Client: My target is a putative restriction endonuclease domain-containing protein, or possibly one domain of it: MNVRAIIEKAGLPRRGFTVKEVERMSEVGLLRAEERVELIGGELIPMNPKGSRHETLKLEIMLRWGRQHPADTVFIPETTFRLSDDTFLEPDFLVFRRSVAIRDLRSGLALLAVEISDSSLGFDLGPKALIYAHFGIRELWVIDATTNTIHVHREPVDGRYASITPWSADDLVVPAFAPAEFALRLADLDLDLDDGSG

My starting design is a 79-residue minibinder: GFYNAVETKTFEADTLKELREKIKEWVKSKGLELLDSLEKPPPHRMRDENGDPYILYTWIMKRKGFWYILAQILKYVED

The two are predicted to dock like this:
């Protein structure tokens, strides 16, 4: 049994961090620029390394949306999404109205959040989706990079999504709250892994 | 203060040098002056003719021998 297991078994309280504290850690260099973390209920959660499937999907979506989206709506890759004083996430994409200041972006102003999952699908479809639902994010897409399936989550009710629908790569997936220009058919994207990694 | 998104655009080129030149031309066409080298990580500081501060965020990737960028101009807005 390692030290972490001993502490967990003892049930000792742990001091959580706040978003402000984590931001200060980043400002003073205690968190290196390449250290990617999320803060969930005061706990620092390291983000997994990204594989080629994840990065290819991210790039191809980024190019598709960057070439054609309405003027009144923006998307931002990999931005800090502050949900409470002790929780921030870093979705792969966040879509919101252009008039919203990024620092004022709150759960009710997000039109669509996108998580691309390669090795963490069980977490992204389970506990992480519950976190998004808890904060009332009206539409969440969890994209399974191994099958090119989009799991569309809608209707956050009592801390969970009442509507979760898988769509295949051949389906045109249309957001309910973001403009239709953000619709995706993954089969239209060039998802070939040219570097041979998976 | 805070930053509002003004415009988002994609660029592509055979080389990173060509890609950066396209970004410089686009920034200039918006009446903005880059204050930081595009070789450093984003954000890149910019200003307009009145000295108002802007930043440029860039996401760069190479894929199948080609360079791609998503570039986003944001304007600083006083509280």
């Amino acid at each position: 049994m390692n030290v972490r297991a001993i502490i967990e078994k003892a049930g000792l309280p742990r001091r959580g961090f706040t978003v402000k504290e984590v931001e200060r850690m980043s400002e003073v260099g205690l968190l290196r620029a390449e250290e990617r973390v999320e803060l969930i209920g005061g706990e620092l959660i390291p983000m997994n390394p990204k594989g080629s499937r994840h990065e290819t999907l991210k790039l191809e979506i980024m190019l598709r949306w960057g070439r054609q989206h309405p003027a009144d709506t923006v998307f931002i890759p990999e931005t800090t999404f502050r949900l409470s004083d002790d929780t921030f996430l870093e979705p792969d994409f966040l879509v919101f109205r252009r008039s919203v200041a990024i620092r004022d972006l709150r759960s009710g102003l997000a039109l669509l959040a996108v998580e691309i999952s390669d090795s963490s699908l069980g977490f992204d479809l389970g506990p992480k989706a519950l976190i998004y639902a808890h904060f009332g994010i009206r539409e969440l897409w969890v994209i399974d990079a191994t099958t090119n399936t989009i799991h569309v989550h809608r209707e956050p009710v009592d801390g969970r999504y009442a509507s979760i629908t898988p769509w295949s790569a051949d389906d045109l997936v249309v957001p309910a709250f973001a403009p239709a220009e953000f619709a995706l058919r993954l089969a239209d994207l060039d998802l070939d892994l040219d570097d041979g990694s998976g | 203060g805070f930053y509002n998104a003004v415009e988002t655009k994609t660029f592509e080129a055979d080389t990173l040098k060509e890609l950066r030149e396209k970004i410089k031309e686009w920034v200039k066409s918006k009446g903005l002056e880059l204050l930081d080298s595009l070789e450093k990580p984003p954000p890149h500081r910019m200003r307009d003719e009145n000295g108002d501060p802007y930043i440029l965020y860039t996401w760069i990737m190479k894929r199948k021998g080609f360079w791609y960028i998503l570039a986003q101009i944001l304007k600083y807005v006083e509280d």

How does it sit?

Consultant: Every structure and binding outcome here comes from computation, with nothing measured. The binder's first strand runs past target Val74 and Arg98. Binder Trp59, Met61, Tyr68 and Leu70 cover a nonpolar patch around target Leu59, Met62, Leu63, Phe75 and Pro77, while binder Arg63 and Lys64 meet an acidic region comprising target Glu60, Asp190 and Asp192.

Client: Binder Asn4, on the first strand, only grazes target Val100 and Ala101. What is your verdict on N4Y: a help, a hindrance, or neither for binding?

Consultant: A predicted help, and this design becomes the current lead. Tyr4 rests against target Ser99, Val100 and Ala101, probably because its ring covers more of that loop. Binder Tyr3 also gains a backbone hydrogen bond to target Ile102, and binder Phe2 and Leu74 reach target Asp104 and Ile102, respectively.

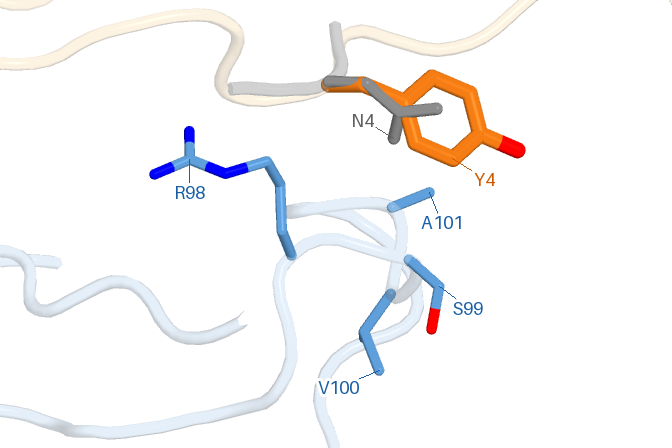
N4Y, with the old side chain gray, the new one orange, and target Arg98 to Ala101 blue. Only one of the repeated predictions is pictured each time, with dashes for its possible hydrogen bonds; the description keeps to bonds found in a majority of the models.

Client: Further along that strand, binder Thr10 lies against target Leu63 and Gly66. Is T10S expected to increase affinity?

Consultant: No; a decrease is expected. Ser10 touches the same helix residues, and binder Thr8 picks up target Phe75, but binder Trp59 loses target Ile76. Threonine's methyl may improve the fit or steady the strand.

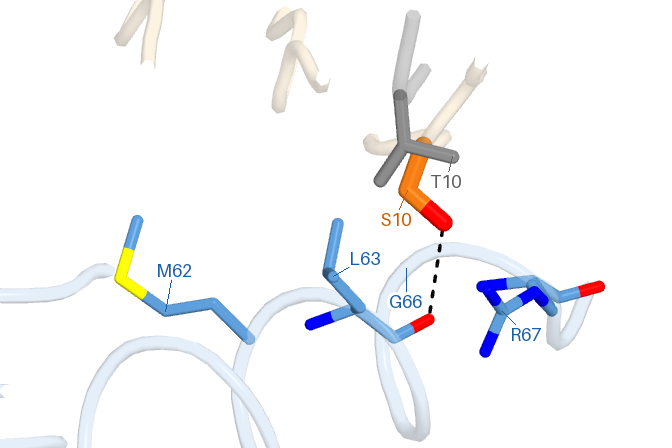
T10S beside target Leu63 and Gly66.

Client: Binder Tyr3 pairs its backbone with that of target Ile102. In short, what is the expected effect of Y3M?

Consultant: Essentially no effect on binding is expected, so Tyr3 stays. Met3 makes the same hydrogen bond, which involves no side-chain atoms.

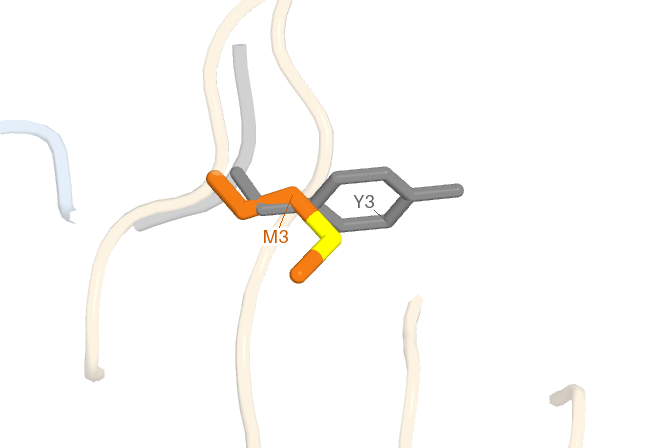
Y3M, with no target residue near enough to draw.

Client: Binder Lys64, in a loop, forms a salt bridge with target Asp190 and touches Asp192 and Asp194. Is the K64Y design a stronger or weaker binder than the current lead?

Consultant: A far weaker one, by prediction. Its placement on the target is uncertain, so no new contacts can be described. A bulky, uncharged ring may suit this acidic loop poorly.

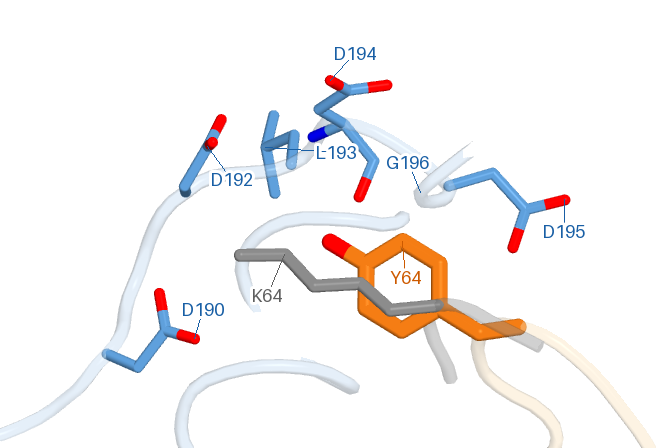
K64Y laid onto the earlier design's pose, near target Asp190, Asp192 and Asp194.

Client: Binder Phe2 starts the first strand, against target Ala101, Arg103 and Asp104. Is F2G a help, a hindrance, or neither?

Consultant: A help in the predictions, and it joins N4Y in the current lead. Gly2 merely brushes target Ala101 and Arg103, so contacts don't explain the gain. Perhaps a more flexible end settles more easily.

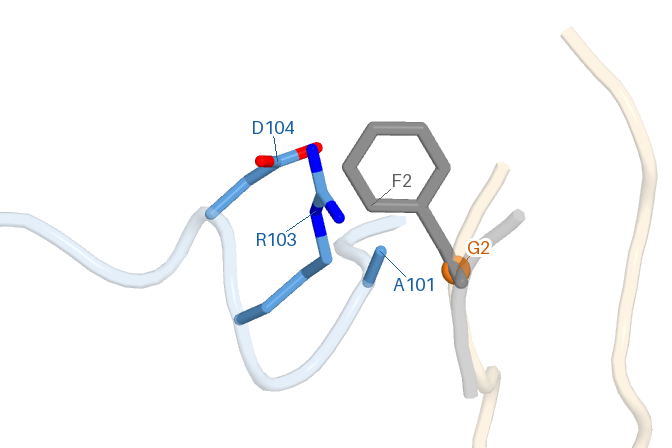
F2G beside target Ala101, Arg103 and Asp104.

Client: On the fourth strand, binder Leu70 nestles among target Met62, Phe75 and Pro77. Should L70I raise affinity?

Consultant: No; a decrease is expected. Ile70 keeps target Met62 but trades Phe75 and Pro77 for Leu63. Binder Thr8 gains target Phe75, while binder Arg63 loses its packing against target Asp190. Isoleucine's particular shape may fit less well here.

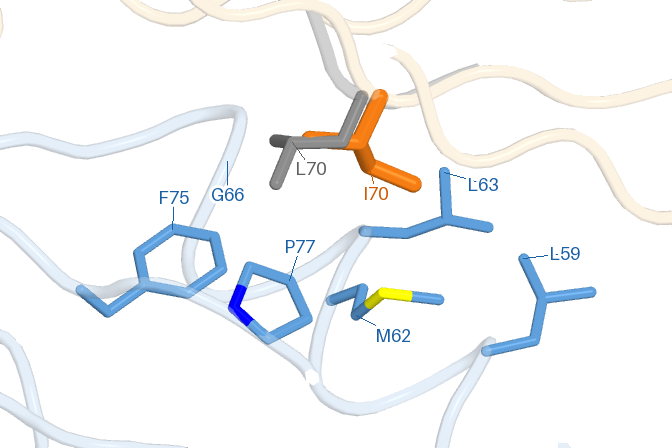
L70I among target Met62, Leu63, Phe75 and Pro77.

Client: Binder Thr8, on the first strand, skims target Gly66, His69 and Val74. Briefly, what should T8M do to binding?

Consultant: It is expected to have little effect, and Thr8 stays. The longer Met8 settles against target His69, Val74 and Phe75, but the cost of ordering a flexible side chain may offset that contact.

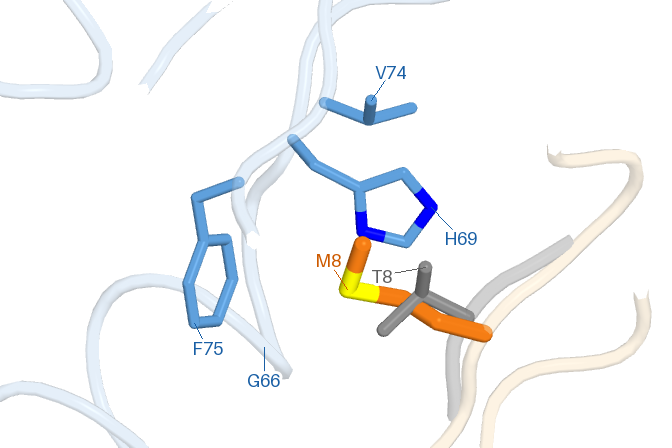
T8M near target His69, Val74 and Phe75.

Client: Back to binder Thr10, against target Leu63 and Gly66. Which better describes the T10F design: stronger than the current lead, or weaker?

Consultant: Much weaker, as modelled. Phe10 adds target Arg67, but binder Met61, Arg63 and Tyr68 lose their packing against target Glu55, Asp190 and Leu59, respectively. The ring may be too large, levering neighboring strands off the target.

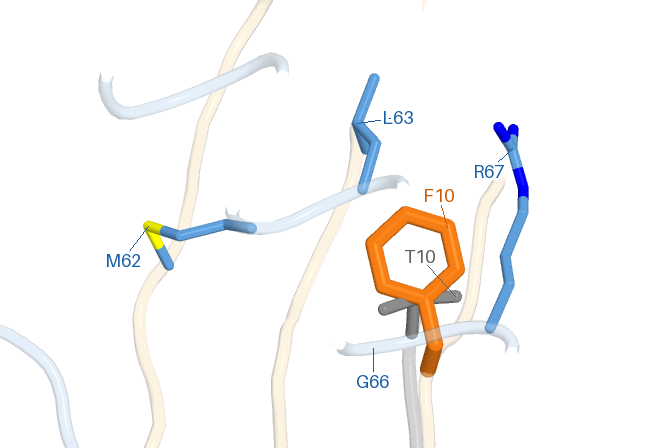
T10F beside target Leu63, Gly66 and Arg67.

Client: Binder Arg63, on the third strand, leans on target Leu59 and Asp190, forms salt bridges with Glu60 and Asp190, and hydrogen-bonds to the backbones of Asp190 and Asp192. Does R63K help or hinder?

Consultant: Neither, really, in the predictions, so Arg63 stays. Lys63 retains target Leu59, the salt bridges and the bond to Asp190's backbone. A long, positive side chain seems sufficient.

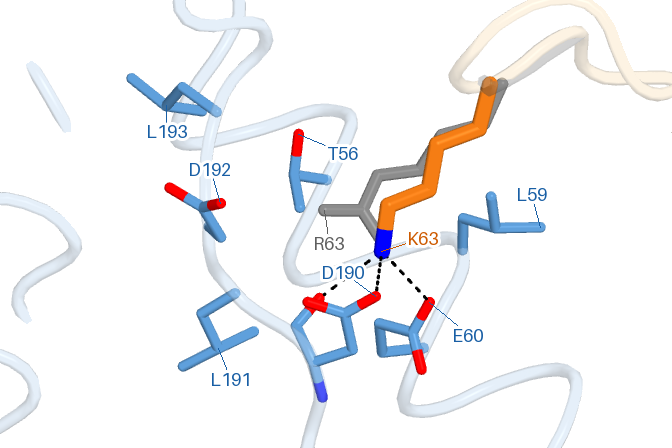
R63K near target Leu59, Glu60, Asp190 and Asp192.

Client: Binder Tyr3 still has its backbone bond to target Ile102. Is Y3Q expected to increase affinity?

Consultant: No; a large decrease is expected. Gln3 keeps that bond, so the contacts offer no explanation. Since methionine is tolerated, this position may need some nonpolar bulk to support the binder's own structure.

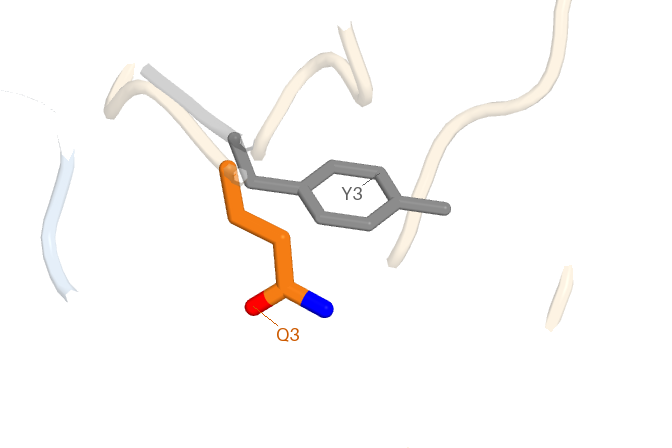
Y3Q, with no target residue close enough to show.

Client: Binder Leu74, on the fourth strand, touches target Ile102. For my report, what is the expected effect of L74W?

Consultant: It is expected to enhance binding, and it enters the current lead. Trp74 spans target Ile76, Phe96 and Ile102. Its broad ring probably fills this hydrophobic patch better, although binder Arg63 loses its packing against target Asp190.

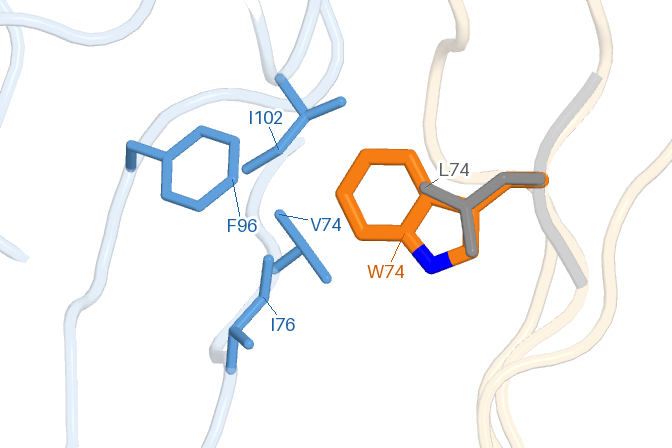
L74W among target Ile76, Phe96 and Ile102.

Client: On the same strand, binder Tyr68 covers target Leu59 and Leu63. Is the Y68W design stronger or weaker than the current lead?

Consultant: Neither; it is predicted to bind equivalently, so Tyr68 remains. Trp68 covers the same leucines, suggesting either ring serves, though the backbone hydrogen bond between binder Lys64 and target Asp194 disappears.

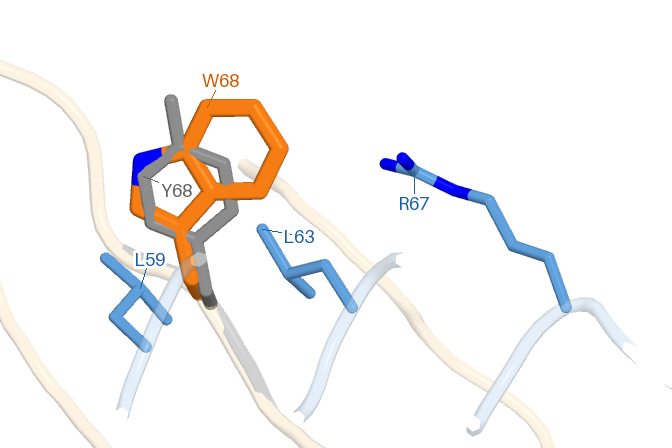
Y68W beside target Leu59 and Leu63.

Client: Binder Tyr4 lies along target Ser99, Val100 and Ala101. What is your verdict on Y4Q: help, hindrance, or neither?

Consultant: Neither, as computed, and Tyr4 is kept. Gln4 touches target Ser99 and Ala101 and hydrogen-bonds to Ser99's backbone, which may compensate for the missing ring. Binder Arg63 regains packing against target Asp190, while binder Lys64 loses it against target Asp194.

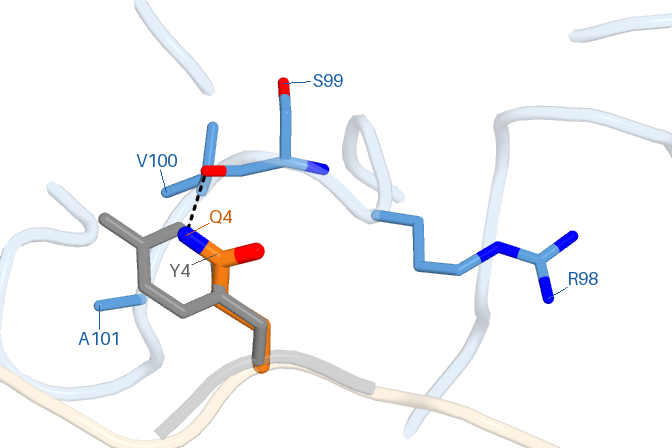
Y4Q along target Ser99, Val100 and Ala101.

Client: Binder Lys64 now forms salt bridges with target Asp190 and Asp192, and meets Asp194 through packing and a backbone hydrogen bond. Should K64N increase affinity?

Consultant: No; no real change is expected, and Lys64 stays. Asn64 gives up those contacts and touches target Gly198. The charge thus looks dispensable, and tyrosine's trouble more likely comes from its bulk or its effect on the loop.

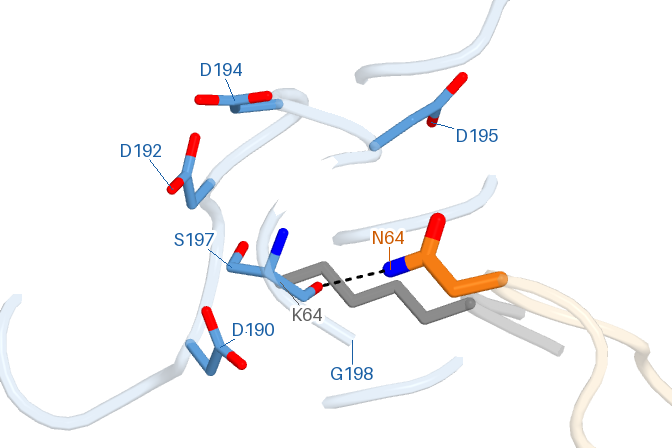
K64N near target Asp190, Asp192, Asp194 and Gly198.

Client: Binder Ile69, on the fourth strand, has no consistent contact with the target. In brief, what should I69A do?

Consultant: It is expected to enhance binding, and this design becomes the current lead. Ala69 scarcely reaches target Leu63, too little to explain the result. A smaller side chain might let the binder's sheet settle differently.

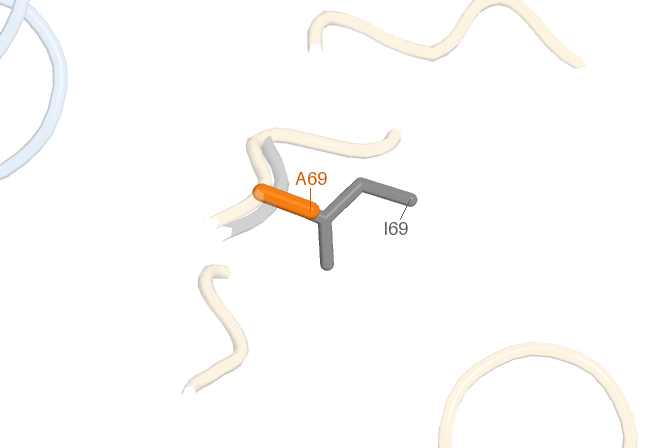
I69A, with no target residue near enough to appear.

Client: Binder Leu70 still meets target Met62, Phe75 and Pro77. Is the L70V design a stronger binder or a weaker one?

Consultant: Neither; predicted binding is about equal, so Leu70 stays. Val70 keeps only target Met62, while binder Thr8 reaches target Phe75 and binder Thr10 reaches target Arg67. Isoleucine also branches near the backbone and loses the same contacts, so those features alone can't explain its decline. Its extra bulk, or the mutations adopted in between, may matter.

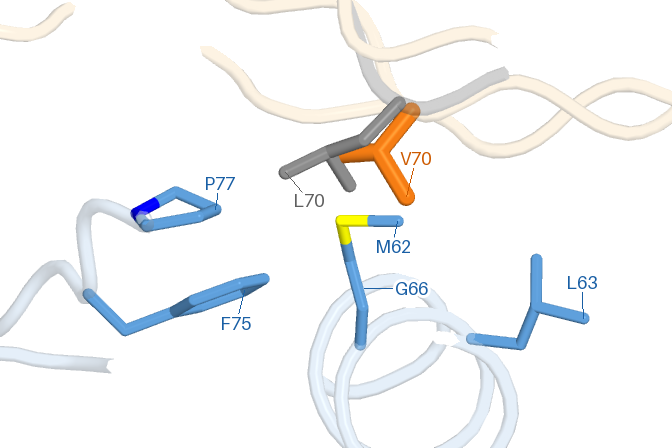
L70V among target Met62, Phe75 and Pro77.

Client: Which design is best overall?

Consultant: The one carrying F2G, N4Y, I69A and L74W. It is predicted to bind far better than the start, with a confidently modelled interface: GGYYAVETKTFEADTLKELREKIKEWVKSKGLELLDSLEKPPPHRMRDENGDPYILYTWIMKRKGFWYALAQIWKYVED

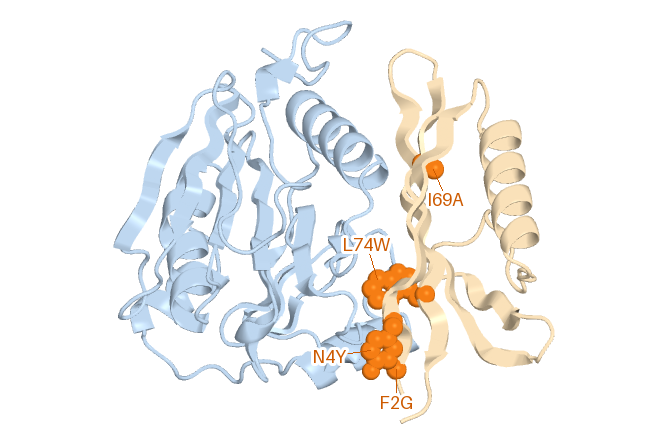
The final complex, with the target pale blue, the binder pale orange and the side chains that differ from the start as orange spheres.

Client: What does this target want from a binder?

Consultant: The predictions favor hydrophobic cover over target Leu59, Met62, Leu63, Phe75 and Pro77, supplied by binder Trp59, Met61, an aromatic at 68 and Leu70, plus tryptophan at 74 to reach target Phe96 and Ile102. Hydrogen bonds from binder Tyr3, Val6 and Gln72 tie onto target Ile102, Arg98 and Phe75. The roles of binder positions 6, 59, 61 and 72 rest on modelled contacts alone.

Elsewhere on the binder, they favor tyrosine or glutamine at 4, threonine at 10, glycine at 2 and alanine at 69. Facing the target's acidic region, arginine or lysine serves at binder position 63, and lysine or asparagine at 64. They disfavor serine at 10 and isoleucine at 70, and weigh heavily against glutamine at 3, phenylalanine at 10 and tyrosine at 64.